# Fitting a minibinder to a collagen-like protein from Spirosoma

The site on this collagen-like protein from Spirosoma poses a problem of mixed chemistry. Its strands, loops and short helical stretch put nonpolar, polar and charged groups close together. A binder must cover greasy surface while compensating any polar group that it cuts off from water.

Target sequence: MSHLQGFSLTTYLVMCLLCFQQCQPKAGDPGPKGDTGANGAQGATGPAGSAGATGTANVQYSPWITTTFSGSSNVYVGIINALPITQDVLDKADIRIYWKDGDRVISLPYAETTGNTTLTVHVRFYVARIEVRLAYLLTPQQFRYVIIPGATLVGGRKGSVDYTDYEATRQTFNIPD

Starting binder, a helical minibinder of 73 residues: SPEEREAAKKFKEKYGPELYEAIREFLKARKEYGELNPAEDRKIIIEQLASQGLAGPDDPVLQAFLKAALESQ

This is the structural model for those sequences.
């Protein structure tokens, strides 16, 4: 049960009351809304590598993460552990994910039809994880995620880089190979 | 347990409720998918937080919270 009821009594002396009351359990609502802004993570995390243009200092990215898939009957799921994806990130940031497929890097989501077969690679973002979902079982695959805060500006304006273009994104945010 | 509550309280005070909830959701997902392994999960959490500059790997507040959270599994 991925339910909030697992929390200690002391932490949630009120919340236990009434999960039925509409705690938004199905929406993956994280626990209590805590303090805003001043929360424990030391504010913005600088980019790995070097200082970029104004507004790129807060971009976070993962290494290439190897993910395995499990499931059956045309539903296969790979889990990417992504602790930097807080509820605030889900609400306000642009999260991009890339698939290293042989010698190419593919922005997700992805669909390709060859012959009579369509391969789709879907993603779902949750607090602390990304689910990569497929209709076919694959051998382990590598993924990288990039978290771009909603106020990030590149070249003095928001959205000036096409984040589906991996090389443009990598160079913009100084992400290493 | 009282130890768990105190460690969680100190963690939330230092790092905020959003990171606290992210770690809780991480562990919940690991358990739900049958992959929970306290030693490995502790390593993954510390590595992800440190590599992103979100917490120091040797921070005693983080260490106490993870110890308590993983022992209650």

All structures and binding effects described here are computed, and none is measured. Each design makes one substitution in the incumbent, the best binder so far, and is compared with it.

## Design 1

Ser51 lies in helix 3 of the starting binder, which has no reliable modelled position on the target. In what direction, if any, would Ser51 to Gly move predicted binding?

Sharply upward, and this design becomes the incumbent. The binder now docks, with Gly51 grazing target Pro47, Ala48 and Gly49. Such faint contacts do not explain so large a gain.

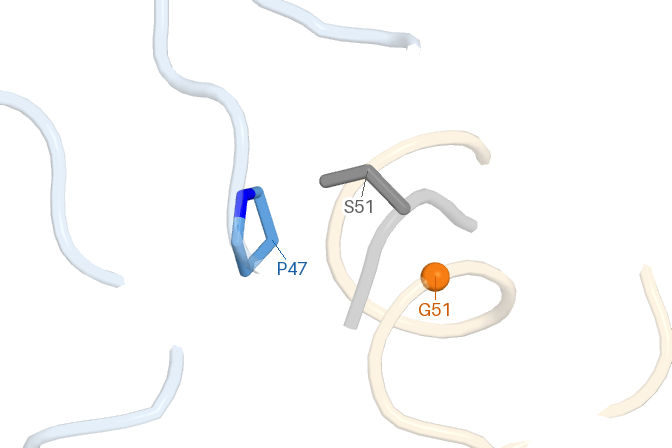
Ser51 to Gly near target Pro47, with old side chains gray, new ones orange and target residues blue in all close-ups. In every panel, a dashed line is a polar contact in that particular model; a bond that most other predictions lack is treated as absent in the text.

## Design 2

Tyr33, in helix 2, rests against target Ile79 and hydrogen-bonds to Glu131. How does Tyr33 to Phe alter modelled recognition of the target?

Recognition worsens greatly, so Tyr33 stays. Phenylalanine still meets Ile79 but lacks the hydroxyl, which suggests that the bond to Glu131 is valuable.

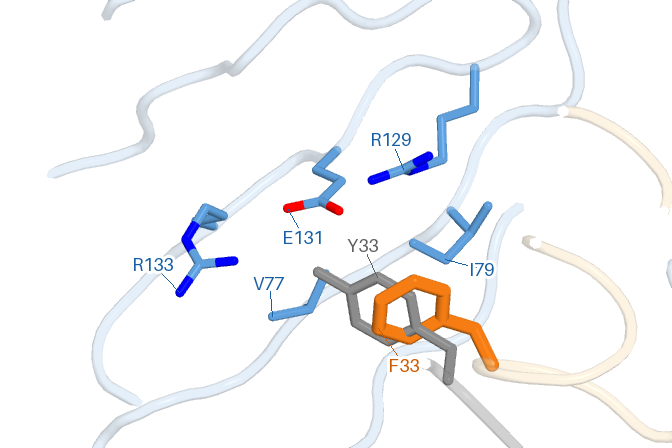
Tyr33 to Phe, with target Ile79, Arg129 and Glu131.

## Design 3

Glu18, in helix 2, lies against target Thr86 and Asp88 and hydrogen-bonds to the backbone of Gln87 and Asp88. Would Glu18 to Ser strengthen the binder's predicted grip?

Yes, and Ser18 joins Gly51 in the incumbent. The binder repositions, with serine touching Thr86 and hydrogen-bonding to Asp88. Replacing a negative charge with a hydroxyl probably relieves repulsion from that aspartate.

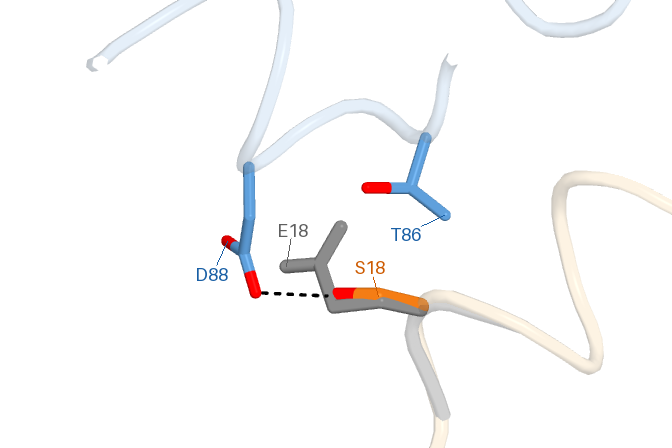
Ser18 overlaid with the Glu18 it replaces, beside target Thr86 and Asp88.

## Design 4

Leu19, in helix 2, only brushes target Leu83 and Thr86. Is Leu19 to Asp tolerated without loss of computed affinity?

No, much is lost, and leucine is kept. The variant has no dependable docking. Aspartate may place a charge in nonpolar surroundings or destabilise the helix.

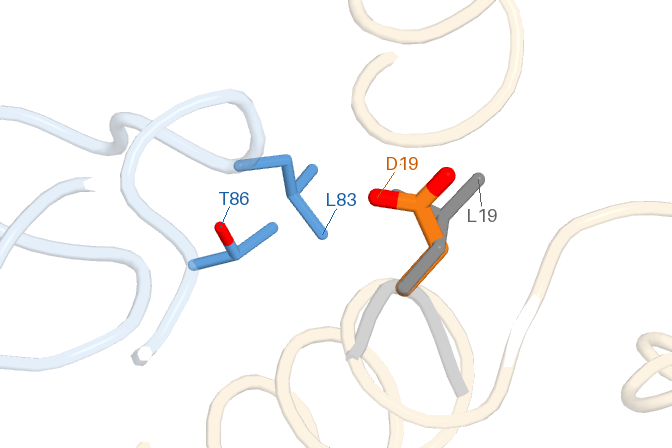
An overlay of Leu19 to Asp, with target Leu83 and Thr86.

## Design 5

Ile45, in helix 3, sits against target Leu83. Which way, if at all, would Ile45 to Thr move predicted binding?

Steeply downward, so Ile45 remains. The model no longer places the binder with confidence. Threonine is also branched, but smaller and more polar, and probably covers Leu83 poorly.

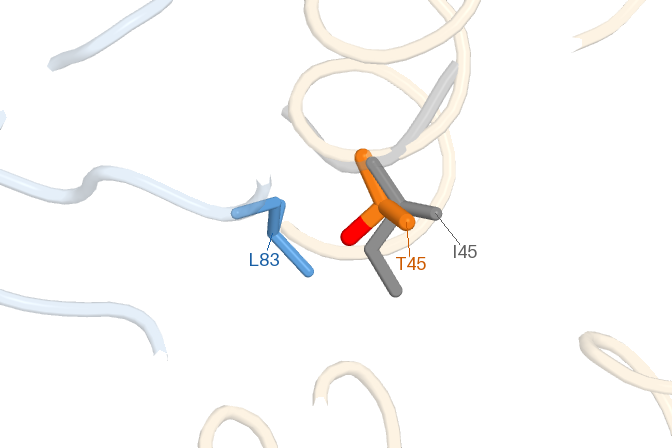
An overlay of Ile45 to Thr, with target Leu83.

## Design 6

The incumbent's Tyr33 still contacts target Ile79 and bonds to Glu131. How does Tyr33 to Asn alter modelled recognition?

Recognition worsens, and tyrosine is retained. The binder moves, and the short asparagine just grazes Ile79 with no bond to Glu131. Both replacements tried here lose that bond, supporting its importance, though the contacts do not explain why phenylalanine costs more against its own incumbent.

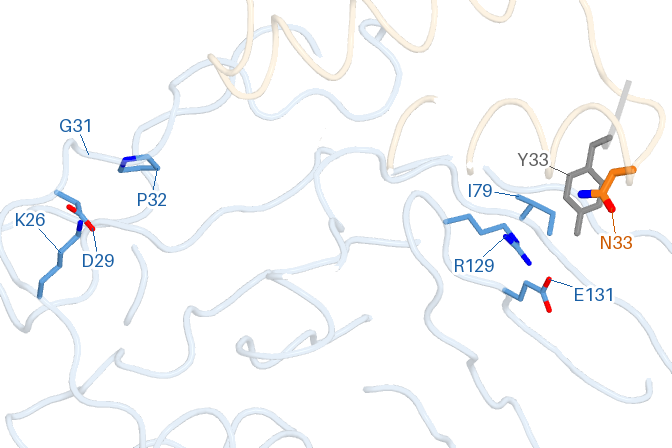
Tyr33 to Asn, with target Ile79, Arg129 and Glu131.

## Design 7

Lys12, in helix 1, has no lasting contact with the target. Would Lys12 to Leu tighten the predicted grip?

No, it weakens the grip, and Lys12 stays. Leucine makes no lasting contact either, yet the binder settles differently. Any effect is presumably indirect, perhaps through the binder's own fold.

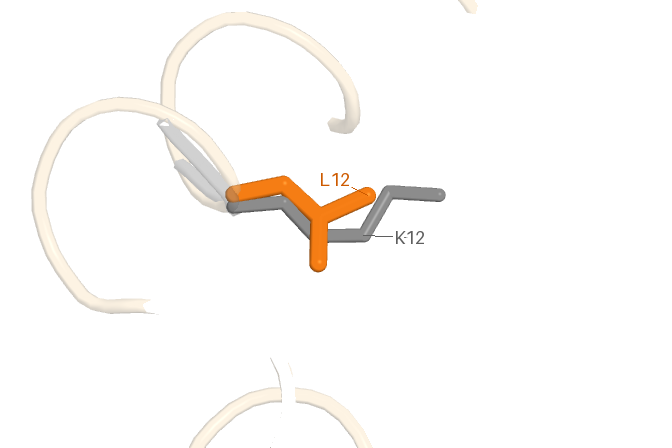
Leu12 overlaid with the Lys12 it replaces, with no target residue near enough to draw.

## Design 8

Glu35 occupies a binder loop and has no regular partner on the target. Is Glu35 to Met tolerated without loss of computed affinity?

No, the loss is large, and the incumbent stands. No convincing complex is modelled. With no interface contact to lose, the cause is unclear.

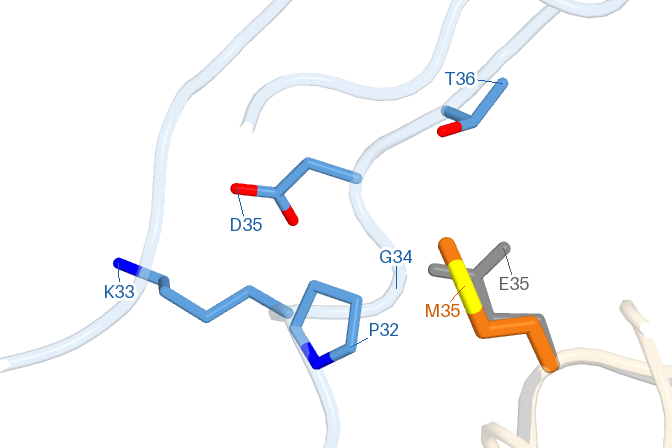
An overlay of Glu35 to Met, with target Pro32 through Thr36.

## Design 9

Glu25, in helix 2, leans on target Val127. In what direction, if any, would Glu25 to Ser move predicted binding?

Far downward, so Glu25 is kept. The binder's placement becomes uncertain. Glutamate's methylene groups can cover a valine, whereas serine probably falls short and also supports a helix less well.

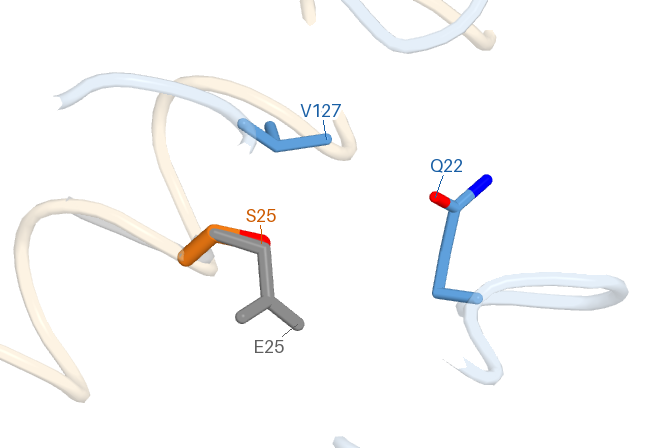
An overlay of Glu25 to Ser, with target Gln22 and Val127.

## Design 10

Leu49, in helix 3, makes glancing contact with target Leu83. How does Leu49 to Glu alter modelled recognition?

Recognition deteriorates sharply, and leucine remains. No reliable docking emerges. As at binder position 19, a carboxylate near Leu83 may be costly to bury, or the binder may need the leucine for its own core.

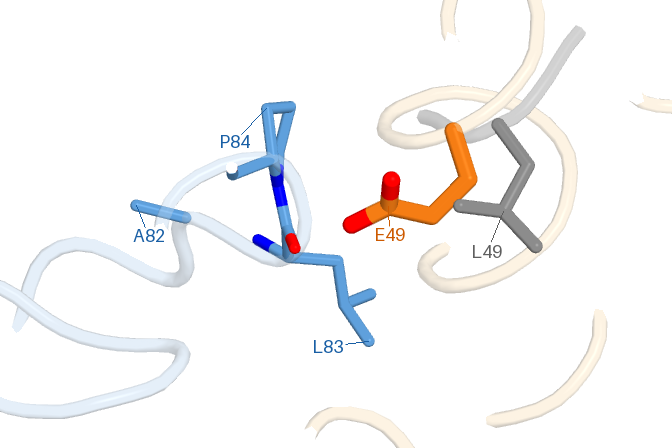
An overlay of Leu49 to Glu, with target Ala82, Leu83 and Pro84.

## Design 11

Ile23, in helix 2, lightly touches target Leu83. Would Ile23 to Phe strengthen the predicted grip?

No, it weakens the grip severely, and Ile23 stays. The variant finds no well-defined position. Both residues are nonpolar, so shape is the likely problem: the ring may crowd the binder's helices or Leu83.

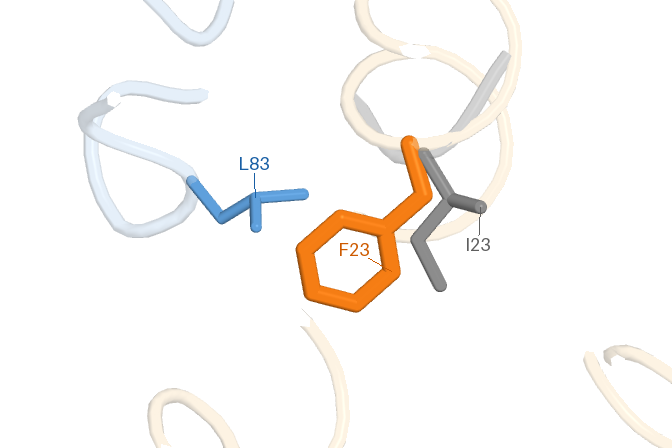
An overlay of Ile23 to Phe, with target Leu83.

## Design 12

In the incumbent, Gly51 of helix 3 has no persistent target contact. Is Gly51 to Phe tolerated without loss of computed affinity?

No, affinity falls, and glycine is retained. The ring meets target Ala48, Tyr61 and Pro63, and the binder shifts. Binder Gln52 gains contact with target Gln60, but binder Gln48 stops packing against target Asn81. The new contacts apparently fail to repay that disturbance.

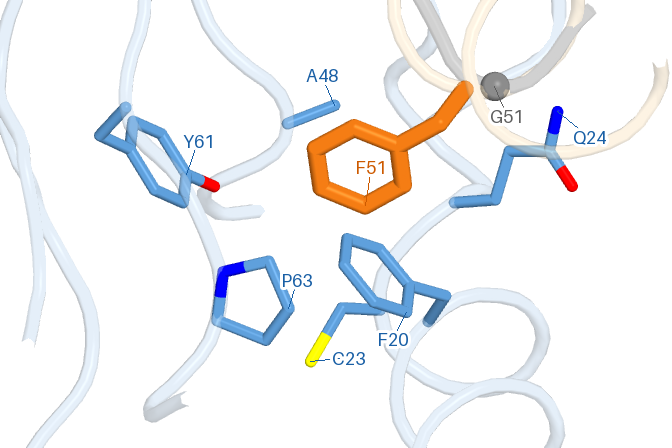
Phe51 overlaid with the Gly51 it replaces, near target Ala48, Tyr61 and Pro63.

## Design 13

The binder's loop residue Glu35 remains without a steady target partner. Which way, if at all, would Glu35 to Arg move predicted binding?

Strongly downward, so glutamate stays. The binder moves, and arginine finds no steady partner either. Since methionine also does badly, the negative charge may matter, but the contacts do not show how.

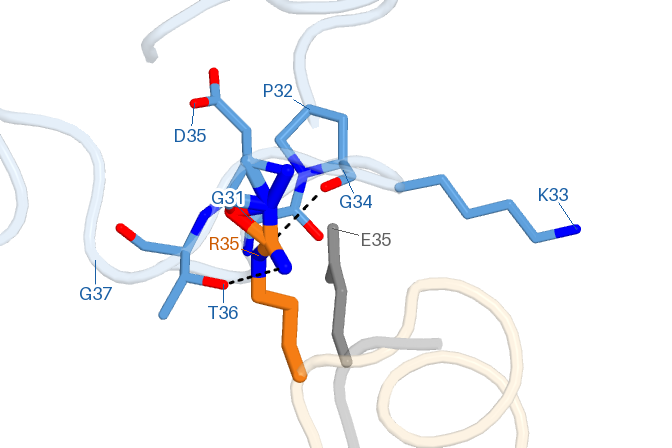
Glu35 to Arg, with target Gly31 through Gly37.

## Design 14

Gln48, in helix 3, nestles against target Asn81 and Leu83 and hydrogen-bonds to the backbone of both. How does Gln48 to Ser alter modelled recognition?

Recognition becomes far worse, and Gln48 is kept. The complex can no longer be modelled with confidence. Glutamine's amide both donates and accepts hydrogen bonds at the end of a long arm, and serine probably cannot reach the same backbone groups.

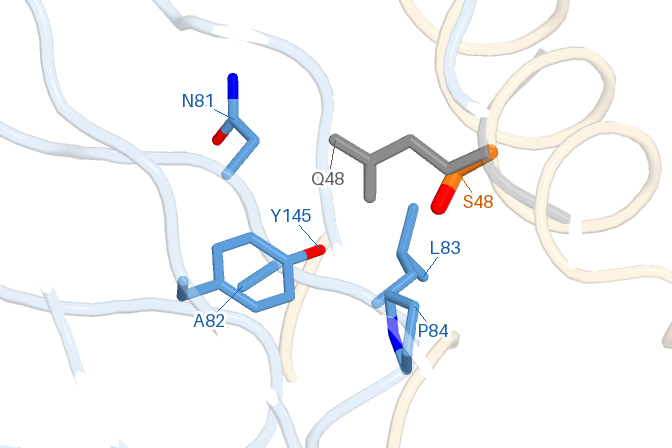
An overlay of Gln48 to Ser, with target Asn81 through Pro84 and Tyr145.

## Design 15

Gln52, in helix 3, hydrogen-bonds to the backbone of target Tyr61 and contacts Pro84. Would Gln52 to Phe strengthen the predicted grip?

Yes, and Phe52 enters the incumbent. The binder adjusts, and phenylalanine lies against target Gln60, Tyr61, Ser62, Pro84 and Tyr145, while its backbone hydrogen-bonds to Gln60. Broad packing among aromatic and proline rings likely outweighs the lost bond to Tyr61.

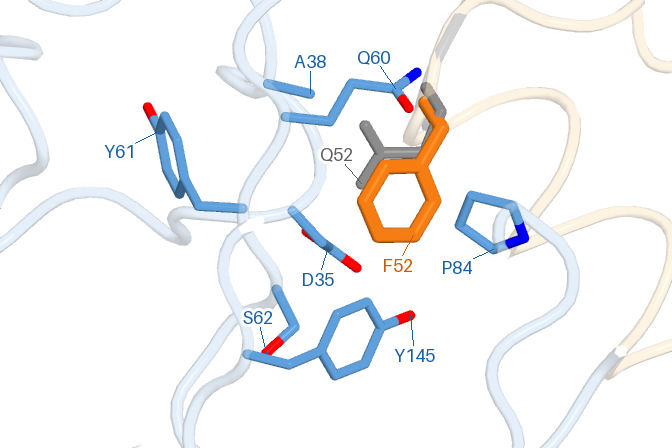
Phe52 overlaid with the Gln52 it replaces, among target Gln60, Tyr61, Ser62, Pro84 and Tyr145.

## Design 16

Phe26, in helix 2, presses against target Asn81 and Leu83. Is Phe26 to Gln tolerated without loss of computed affinity?

No, affinity drops, and Phe26 remains. Glutamine touches the same residues, but the binder shifts, losing the hydrogen bonds from its Ser18 to target Asp88 and from its Phe52 backbone to target Gln60. The rigid ring probably seats the binder so that those distant bonds can form.

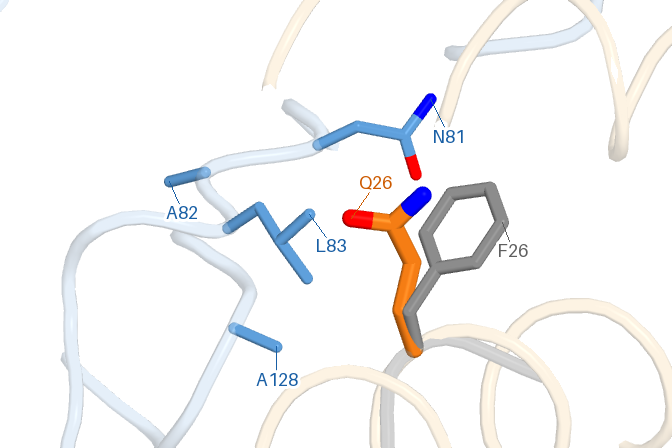
Gln26 overlaid with the Phe26 it replaces, beside target Asn81, Ala82 and Leu83.

## What this target asks of a binder

The best binder is design 15, which combines Ser51 to Gly, Glu18 to Ser and Gln52 to Phe. It has a confidently modelled interface and is predicted to bind far better than the starting binder.

Final sequence: SPEEREAAKKFKEKYGPSLYEAIREFLKARKEYGELNPAEDRKIIIEQLAGFGLAGPDDPVLQAFLKAALESQ

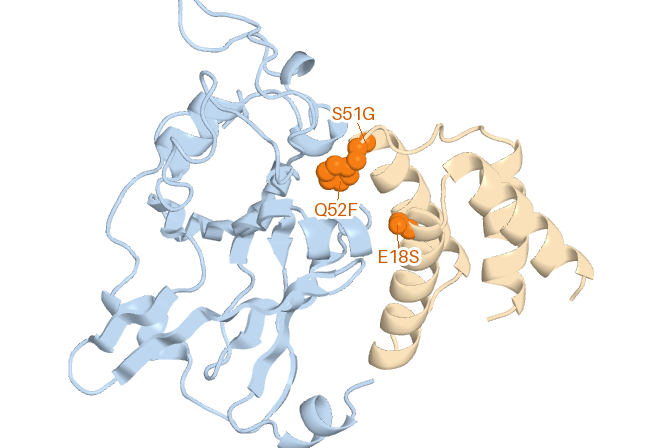
The final complex, with the target pale blue, the binder pale orange and side chains that differ from the start as orange spheres.

Helices 2 and 3 carry the interface. Around target Leu83, the predictions favor well-fitted nonpolar side chains: binder Phe26 and Ile45, bordered by Leu19, Ile23 and Leu49. They also favor an aromatic ring at binder position 52, against target Tyr61, Pro84 and Tyr145, and a side chain with the reach of Glu25 against target Val127.

Among polar contacts, they favor Gln48 for the target backbone at Asn81 and Leu83, Tyr33 for target Ile79 and Glu131, and a small neutral Ser18 beside target Asp88. Binder Ala29, Ile44 and Leu54 touch target Arg129, Asn81 and Pro84 respectively, but remain untested.

The predictions disfavor added charge, polarity or bulk in the nonpolar cluster around Leu83, and replacements that lose the hydrogen bonds of Tyr33 or Gln48. They also favor keeping binder Gly51, Lys12 and Glu35, so a residue without steady target contact should not be assumed free to change.